# A Paired Antibody Fv on a Helical Target: Reading the Interface Edit by Edit

## The target and its site

The target was a DUF4148 domain-containing protein from Cyanophyceae, possibly one domain of a longer chain; DUF marks a domain of unknown function.

Target sequence: MLKYFTFAAVGLSTLMLPMAAQAGELTQREIHQERRIAQGVKSGELNPQELRNLQRREASIAAQRFRFAHNGNGLQPWERRIVNQRLDNVSHSIYKDKHD

The binder was an antibody Fv, a VH paired with a VL.

Starting design: VH: EVQLVESGGDLVKPGGSLKLSCAASRFTSSNYAMSWVRQTPDKRLEWVATISSSGSNKYYPDSVKGRFTISRDNAKNTLYLQMSSLRSEDTAMYYCARNYFFILEYWGQGTSVTVSS VL: DVVMTQTPLSLPVSLGDQASISCRSSQSIDEFLIFNSLHWYLQKPGQSPKVLMYKHYNLESGVSDRFSGSGSGTDFTLKISRVEAEDLGVYFCSQSYLYPFTFGAGTKLELK

Backbone model:
Amino acid sequence: MLKYFTFAAVGLSTLMLPMAAQAGELTQREIHQERRIAQGVKSGELNPQELRNLQRREASIAAQRFRFAHNGNGLQPWERRIVNQRLDNVSHSIYKDKHD
Amino acid sequence: EVQLVESGGDLVKPGGSLKLSCAASRFTSSNYAMSWVRQTPDKRLEWVATISSSGSNKYYPDSVKGRFTISRDNAKNTLYLQMSSLRSEDTAMYYCARNYFFILEYWGQGTSVTVSS
Amino acid sequence: DVVMTQTPLSLPVSLGDQASISCRSSQSIDEFLIFNSLHWYLQKPGQSPKVLMYKHYNLESGVSDRFSGSGSGTDFTLKISRVEAEDLGVYFCSQSYLYPFTFGAGTKLELK
């Protein structure tokens, strides 16, 4: 059951673990939003089309954060701002989709 | 052991109306989305409606949209299906179901609706 | 609407046989990486349908190890390794990829 809600980024290399502390805040935001999406599906507030759109955006954000964190300089402040803005946009979409 | 008991099925004439009920027990229905599914005489299954746990979101196929209304009373742990403008093709066994996400996890025993002249 | 096509519609077996039921969707329903969009239900004679919880993640959560599911995209299969009397009935596949949720016509698993 829990595995149905595992984000598509499963299979990330073990080399990511040493950098998780610096990306921990953004990773925690991604996990929190995955849980919000799962809750909306469980309650029936999100339809299958809304779920699919939100999951694609979450996967894209996670992939971008991973690339930023591993492009040789770690996660820079401007890269962190980009990821946070996309997470804010997704957070707003989750709210709107659950309340429309 | 989840229990769902449908009632209110009857013989009605075309153009008539009928309200089905589903009494839920042994779980708190306000935590779950719920659905109606019907089985026609040829044994095919057709999804009829889904309602969110709060009752704020309702979904229907085009075949019943505008004629059927799903509703719930969470204080009574009860799900409803108001049917109007009934047609012969609405003849079926109507099941209520508790959703687990998009899965119809538990089904009741059904209530029979016959639409005939 | 996503059309679900099951084959065969009738599957006569002897107890202990291996059985295989196919379900094909009119479009790919395999996009949900964290949700299974394809489900199986069994309706035993005189009963309402019941969900079959299968797939390797759920093999030990209340579904007999005799049942296994496979497939992706548009082609899905349910296999029963050793048919028992309690397995007899009508098997329906269903998709939850899009509203409206749709079902296959059913496969009746019955004794020869």

Every structure and every outcome described here was computed, not measured at the bench. Residues are numbered sequentially along each chain, not by an antibody scheme.

The site lay where two target helices meet. Ala38, Val41, Lys42 and Ser43 came from one, Pro48, Leu51, Arg52 and Gln55 from the next, and Gly44 to Asn47 formed the loop between them. In the starting model, VH Phe101 and Phe102 (CDR-H3) covered the greasy patch around Val41, CDR-H2 followed the loop, and the VL sat over Arg52 and part of the target's N-terminal segment. Each variant was built on the working design, which was replaced only when a variant was predicted to be better.

## CDR-L1 and the rim around Arg52

The first variant carried VH Tyr100→Leu / VL Glu31→Leu. Tyr100, in CDR-H3, had no steady target contact; Glu31, in CDR-L1, formed a salt bridge with the target's Arg52. The pair was predicted to shift binding to the target unfavorably, so the working design stayed. Leu31 touched nothing steadily, although nearby VL Asp30 picked up a salt bridge with the target's Arg56. An uncharged side chain cannot replace an acid beside arginine, which probably contributed.

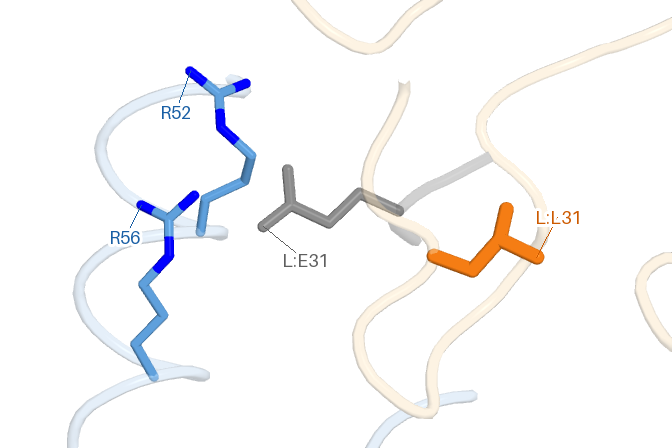
VL Glu31→Leu near the target's Arg52 and Arg56, with the old side chain in gray, the new one in orange and the target's residues in blue. Throughout, dashed lines are the polar contacts of just the one model drawn; the discussion ignores those that don't recur across predictions.

The next variant joined VH Ser54→Gly / VH Phe102→Trp. Ser54, in CDR-H2, only grazed the target's Glu45, while Phe102 packed against Val41, Asn47 and Pro48. Relative to the working design, the pair was predicted to disfavor complex formation, and it was set aside. Trp102 kept all three contacts and added Leu51, so contact alone does not explain the result; the larger ring may have fitted less well.

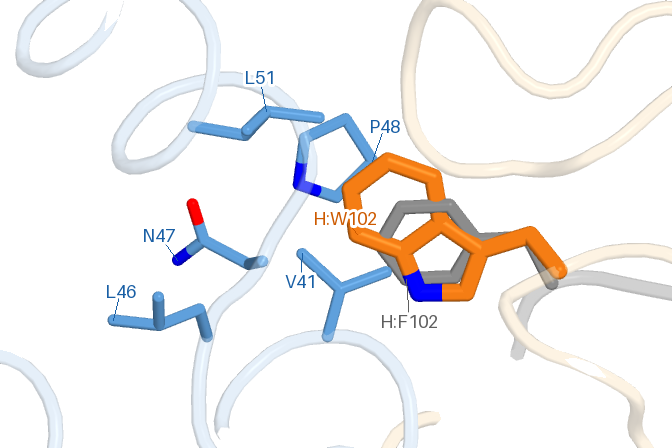
VH Phe102→Trp beside the target's Val41, Leu46, Asn47, Pro48 and Leu51.

VL Glu31→Asp / VL Ile34→Met came next, both in CDR-L1. Glu31 held Arg52, and Ile34 packed on the target's Phe7 and Gln55. Predicted affinity was neither gained nor lost, and the working design was kept. Asp31 still packed on Arg52 but without the salt bridge, and Met34 made only a slight contact with Thr6. VL Phe32 gained Ala59 as VL Phe35 lost Val41, an exchange that may account for the even result.

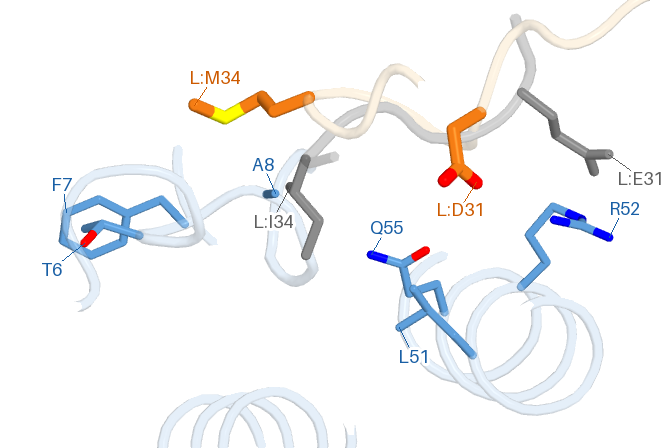
VL Glu31→Asp and Ile34→Met near the target's Thr6, Phe7, Ala8, Leu51, Arg52 and Gln55, with the old binder laid onto the new pose.

VH Ser54→Leu / VL Phe35→Tyr followed. Ser54 had its faint touch on Glu45, and Phe35 packed on Val41 and Leu51. The complex with this variant was predicted to bind as tightly as the working design, which remained in place. Leu54 made no steady contact. Tyr35 moved to Phe7, while VL Phe32 and Ile34 found Arg56 and Ala8. The site seemed to tolerate an aromatic swap here, perhaps because neighbors took up the slack.

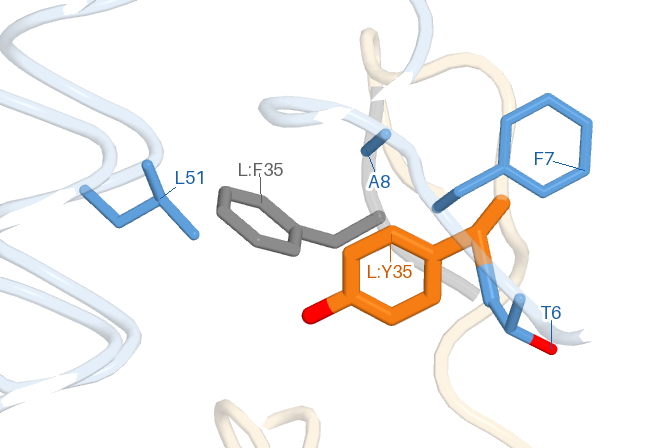
VL Phe35→Tyr near the target's Thr6, Phe7, Ala8 and Leu51, with the old binder laid onto the new pose.

## The CDR-H3 tip and the CDR-L3 edge

VH Phe101→Glu / VL Tyr57→Gln was the next variant. Phe101 packed on Ala38, Val41 and Lys42 of the target; Tyr57, in CDR-L2, had no steady contact. The computed verdict was no change from the working design, and neither edit was carried forward. The pose moved, and Glu101 reached the N-terminal segment, packing on Leu2, Lys3, Tyr4 and Val41 and hydrogen-bonding to the backbone of Lys3 and Tyr4. VH Glu105 also gained a salt bridge with Lys3. These polar contacts may have offset the lost greasy ones.

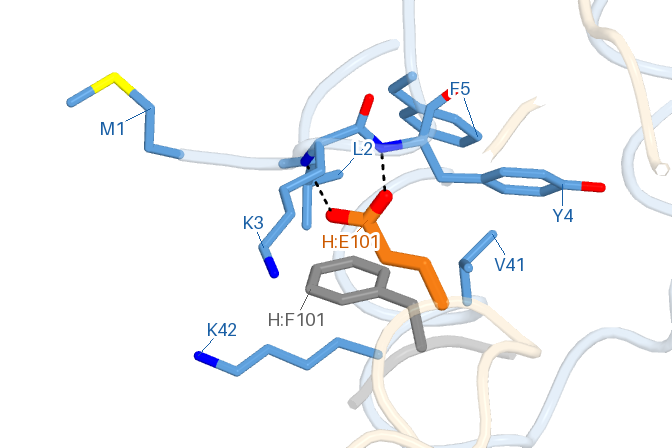
VH Phe101→Glu near the target's Met1, Leu2, Lys3, Tyr4, Phe5, Val41 and Lys42.

VL Tyr97→Arg / VL Leu98→Arg then altered CDR-L3. Tyr97 packed on Arg52 and hydrogen-bonded to it through its own backbone; Leu98 lightly touched Pro48, Gln49 and Arg52. The pair was predicted to shift binding unfavorably, leaving the working design as it was. Arg97 now set like charge against Arg52, a probable source of repulsion, and Arg98 still made only slight contact. VL Ile34 also lost its partners.

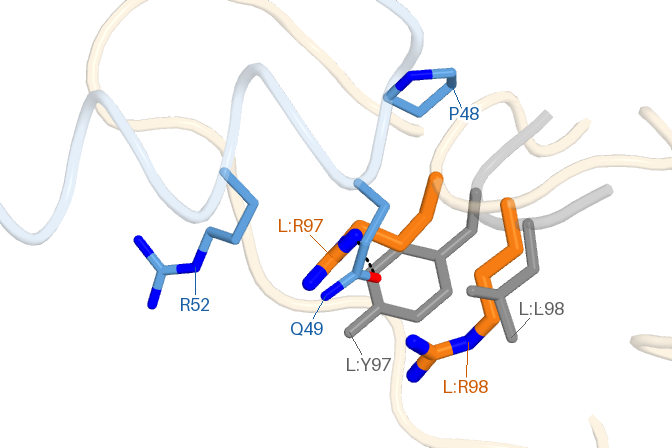
VL Tyr97→Arg and Leu98→Arg beside the target's Pro48, Gln49 and Arg52.

## CDR-H2 along the connecting loop

The next variant combined VH Ser53→Gly / VH Tyr59→Lys. Ser53 packed on the target's Ser43 and shared a backbone-to-backbone hydrogen bond with it. Tyr59 packed on Asn47, and its side chain hydrogen-bonded to the backbone of Gly44. The pair was predicted to disfavor complex formation, so it was dropped. The model did not settle on a trustworthy arrangement, so its contacts cannot be used to explain the loss.

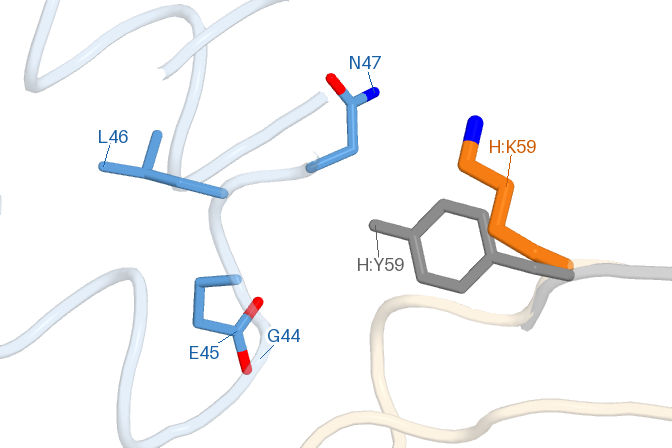
VH Tyr59→Lys near the target's Gly44, Glu45, Leu46 and Asn47.

VH Ser53→Thr / VH Ser54→Gly took up neighboring positions. Ser53 had the Ser43 contacts just described, and Ser54 its faint touch on Glu45. Affinity was predicted to be gained, and this variant became the working design. Thr53 kept both the backbone pairing and the packing on Ser43, while Gly54 touched nothing steadily. Threonine's extra methyl group may have helped, but the two edits were not separated. In the shifted pose, VL His56 packed on Lys3, VH Phe102 also reached Leu51, and VL Glu31 paired with Arg56.

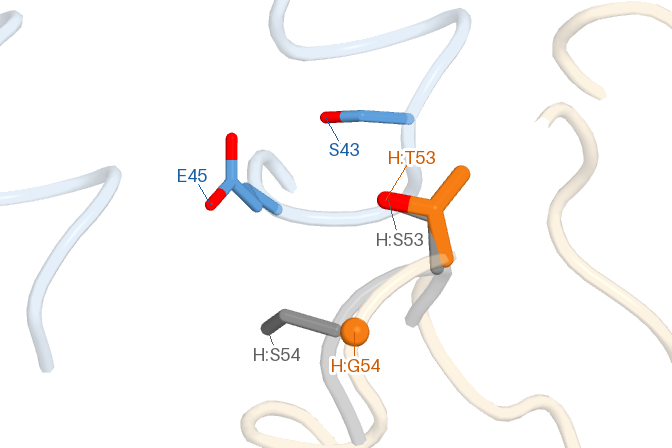
VH Ser53→Thr and Ser54→Gly near the target's Ser43 and Glu45.

## The VL periphery and the aromatic core

VL Ile34→His / VL Leu59→Ser tested two light touches: Ile34 on Gln55, and Leu59, in CDR-L2, on Met1. The complex was predicted to bind as tightly as the working design, which was retained. Neither new residue made steady contact. VL Met53 gained Tyr4 while VL His56 lost Lys3. With so little contact at either position beforehand, a flat result is unsurprising.

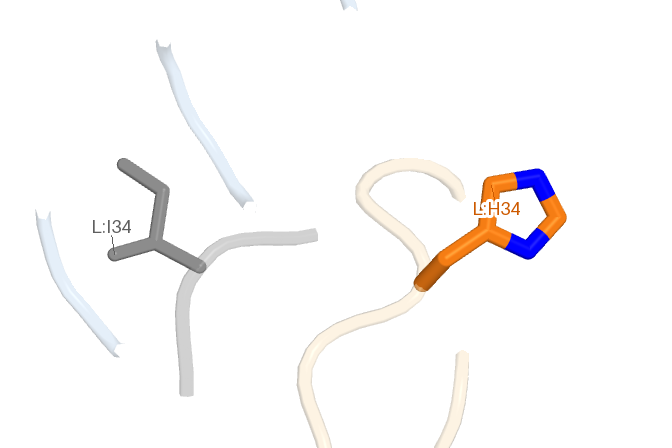
VL Ile34→His, with the old binder laid onto the new pose and no target residue close enough to be drawn.

VH Phe102→Pro / VL Glu31→Gln reached more central residues. Phe102 packed on Val41, Asn47, Pro48 and Leu51, and Glu31 held its salt bridge with Arg56. The computed verdict was a large regression from the working design, which stood. No reliable pose emerged, so new contacts cannot be read. Still, the pair removed both an aromatic ring from a greasy patch and a negative charge from beside arginine, and either loss could have hurt.

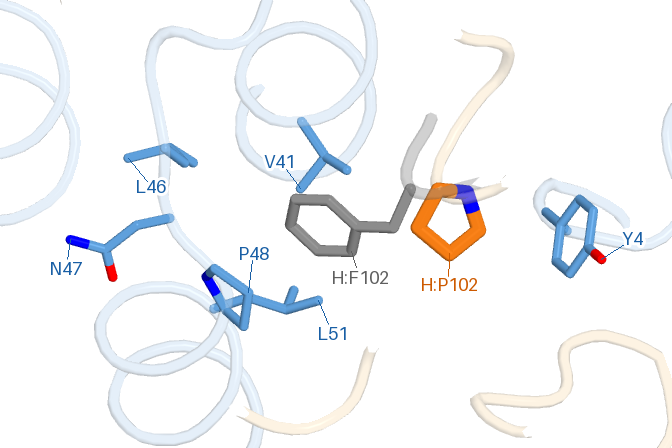
VH Phe102→Pro near the target's Tyr4, Val41, Leu46, Asn47, Pro48 and Leu51, with the variant laid onto the earlier design's pose.

VH Tyr59→Val / VH Tyr100→Phe followed. Tyr59 hydrogen-bonded to the backbone of Gly44 and packed on Asn47; Tyr100 packed on Tyr4. Together the edits were predicted to shift binding unfavorably, and the working design was unchanged. Val59 lost steady contact altogether, as expected of a small side chain with no polar group, and Phe100 moved to Val10. The loss of the Gly44 bond is a likely contributor, though not an isolated one.

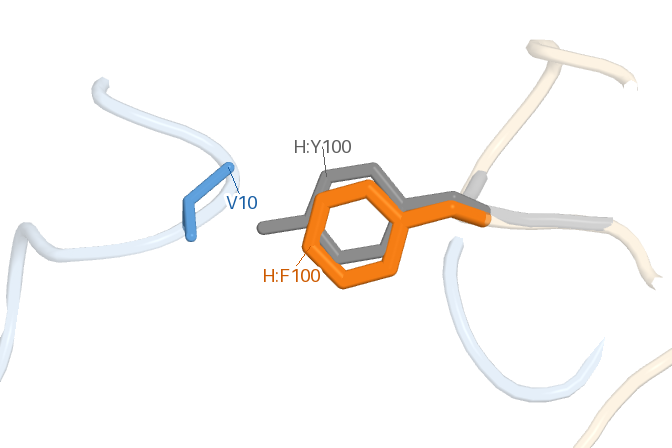
VH Tyr100→Phe near the target's Val10, with the old binder laid onto the new pose.

VH Phe102→Met / VL Tyr97→Pro changed two packed residues, Phe102 on its four-residue patch and Tyr97 on Arg52. Relative to the working design, the pair was predicted to disfavor complex formation strongly, and it was rejected. Again the model gave no dependable view of the new contacts. Both edits removed an aromatic ring, which is a plausible but unproven reason.

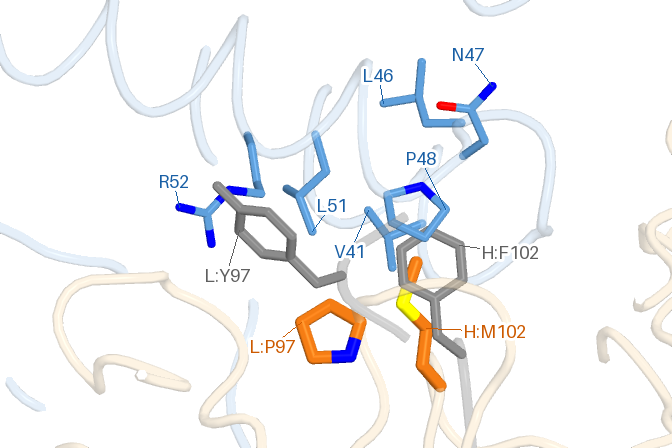
VH Phe102→Met and VL Tyr97→Pro near the target's Val41, Leu46, Asn47, Pro48, Leu51 and Arg52.

## CDR-L3 against Arg52

VL Tyr57→Phe / VL Leu98→Asn came next. Tyr57 had no steady contact, and Leu98 only brushed Pro48, Gln49 and Arg52. Affinity was predicted to be gained, and the variant became the working design. Phe57 still touched nothing, whereas Asn98 formed a hydrogen bond with Arg52. A polar, uncharged side chain suits arginine better than a greasy one, so Asn98 is the likelier contributor, though it was not tested alone.

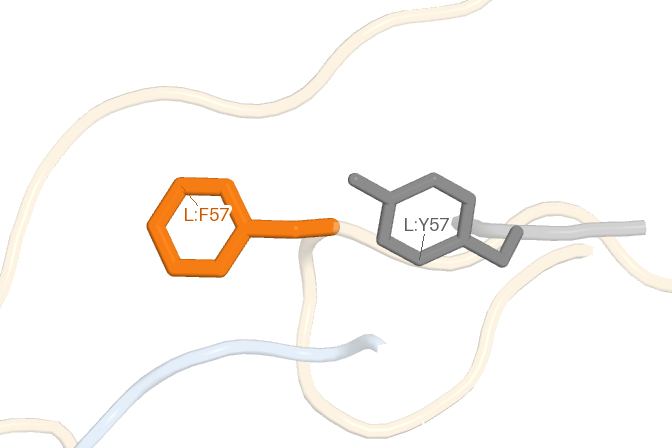
VL Tyr57→Phe, with the old binder laid onto the new pose and no target residue close enough to be drawn.

VH Phe102→Leu / VL Tyr97→Ser returned to two familiar positions: Phe102 on Val41, Asn47, Pro48 and Leu51, and Tyr97 packed on Arg52 with its backbone hydrogen bond. The complex was predicted to bind less tightly than the working design, which was kept. Leu102 held only Val41 and Pro48. Ser97 preserved the backbone bond and added one from its side chain, but its packing was gone. Lost aromatic surface at both positions is the simplest reading.

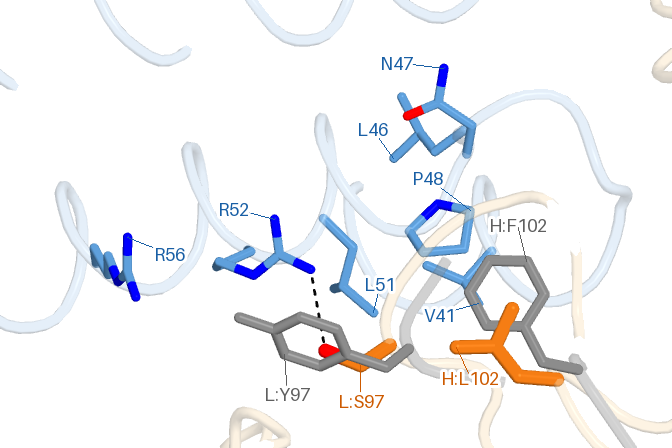
VH Phe102→Leu and VL Tyr97→Ser near the target's Val41, Leu46, Asn47, Pro48, Leu51, Arg52 and Arg56.

## CDR-H2 and the target's C-terminal end

VH Asn57→Lys / VL Glu60→Lys was the following variant. Asn57, in CDR-H2, made only slight contact with Gly44, Glu45, Lys98 and Asp100; Glu60, in CDR-L2, had no steady contact. The computed verdict was an improvement on the working design, and both edits were carried forward. Lys57 packed on Glu45 and Asp100, and its side chain hydrogen-bonded to the backbone of Glu45 and Asp97. A positive charge suits this largely acidic corner. Lys60 touched nothing, so any part it played is unclear.

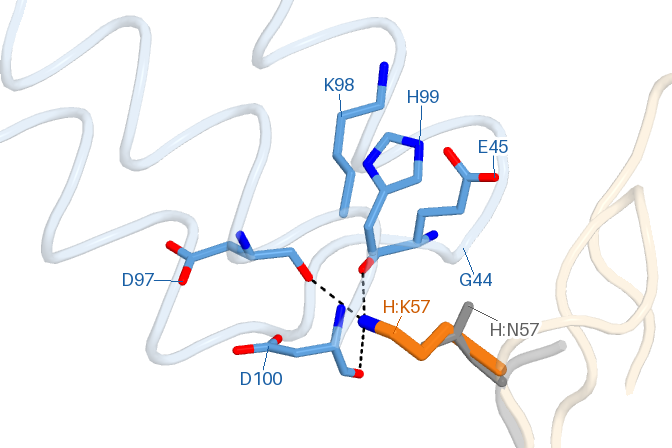
VH Asn57→Lys near the target's Gly44, Glu45, Asp97, Lys98, His99 and Asp100.

VH Tyr59→Met / VH Phe101→Leu came after it. Tyr59 hydrogen-bonded to the backbone of Gly44, and Phe101 packed on Ala38, Val41 and Lys42. The pair was predicted to shift binding to the target strongly and unfavorably, so the working design held. Met59 merely grazed Gly44 and Asn47, and Leu101 lost Ala38. VH Lys57 gained a salt bridge with Asp100, evidently not enough to compensate for the lost hydrogen bond and aromatic packing.

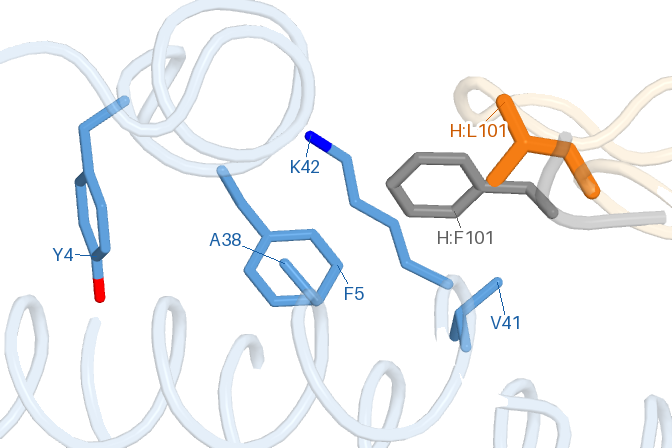
VH Phe101→Leu near the target's Tyr4, Phe5, Ala38, Val41 and Lys42.

VH Thr53→Ser / VH Tyr59→Arg revisited the loop. Thr53 packed on Ser43 and shared the backbone pairing; Tyr59 held Gly44. Relative to the working design, the pair was predicted to disfavor complex formation and was not adopted. Ser53 kept both of its contacts, and Arg59 kept the hydrogen bond to Gly44's backbone. The listed contacts therefore do not explain the loss.

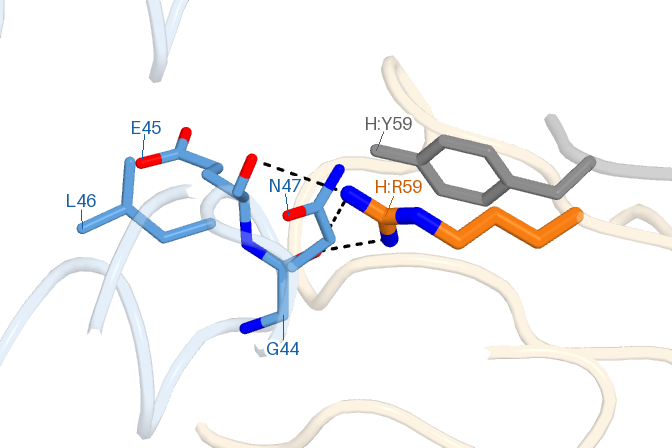
VH Tyr59→Arg near the target's Gly44, Glu45, Leu46 and Asn47.

VH Ser52→Gln / VL Lys55→Met was the last variant. Ser52, in CDR-H2, packed on Gly44, while Lys55, in CDR-L2, had no steady contact. Affinity was predicted to be lost by a wide margin, and the working design was left intact. Gln52 still packed on Gly44 and added Glu45, and Met55 touched nothing. The contacts give no reason; the bulkier side chain may have been hard to accommodate beside the loop.

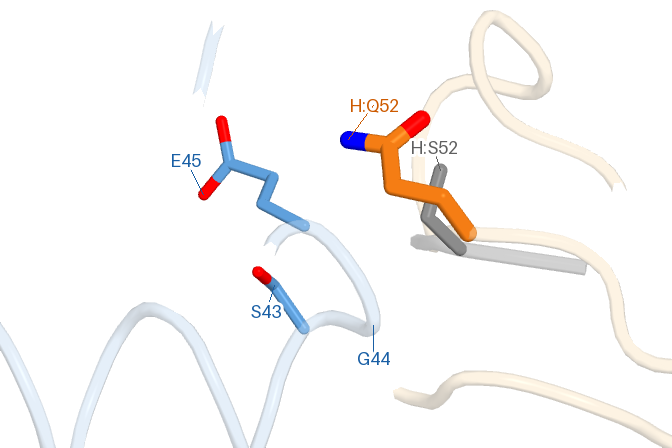
VH Ser52→Gln near the target's Ser43, Gly44 and Glu45.

## The final complex

The best design was therefore the one that added VH Asn57→Lys / VL Glu60→Lys to the earlier gains, VH Ser53→Thr / VH Ser54→Gly and VL Tyr57→Phe / VL Leu98→Asn. It was predicted to bind far better than the starting design, with a confidently modelled interface.

Final design: VH: EVQLVESGGDLVKPGGSLKLSCAASRFTSSNYAMSWVRQTPDKRLEWVATISTGGSKKYYPDSVKGRFTISRDNAKNTLYLQMSSLRSEDTAMYYCARNYFFILEYWGQGTSVTVSS VL: DVVMTQTPLSLPVSLGDQASISCRSSQSIDEFLIFNSLHWYLQKPGQSPKVLMYKHFNLKSGVSDRFSGSGSGTDFTLKISRVEAEDLGVYFCSQSYNYPFTFGAGTKLELK

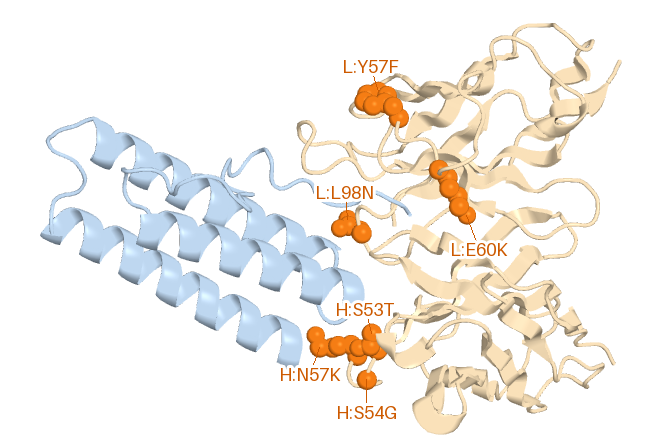
The whole final complex, with the target in pale blue, the binder in pale orange and the side chains that differ from the start as orange spheres.

## What this target wants from a binder

The predictions favor an aromatic core in CDR-H3. VH Phe102 covered Val41, Asn47, Pro48 and Leu51, and Trp, Pro, Met and Leu there all belonged to losing pairs. VH Phe101 is less clear-cut: Glu came out even by finding other contacts, while Leu fell in a pair that lost heavily.

Along the loop, they favor a small residue at VH 52, Thr at VH 53, and Tyr at VH 59, whose side chain bonds to Gly44's backbone. Lys, Val, Met and Arg at VH 59 all appeared in losing pairs, though never alone. Lys at VH 57 suits the acidic surroundings of Glu45, Asp97 and Asp100.

Around Arg52 and Arg56, the predictions favor an acid at VL 31, an aromatic at VL 97 and a polar, uncharged Asn at VL 98. Added positive charge is best avoided here. VL 34 and 35 appear more forgiving.

Since every variant carried two edits, these lessons describe patterns across pairs, not proven effects of single residues. Gains at positions without target contact, such as VL 57 and VL 60, remain especially uncertain.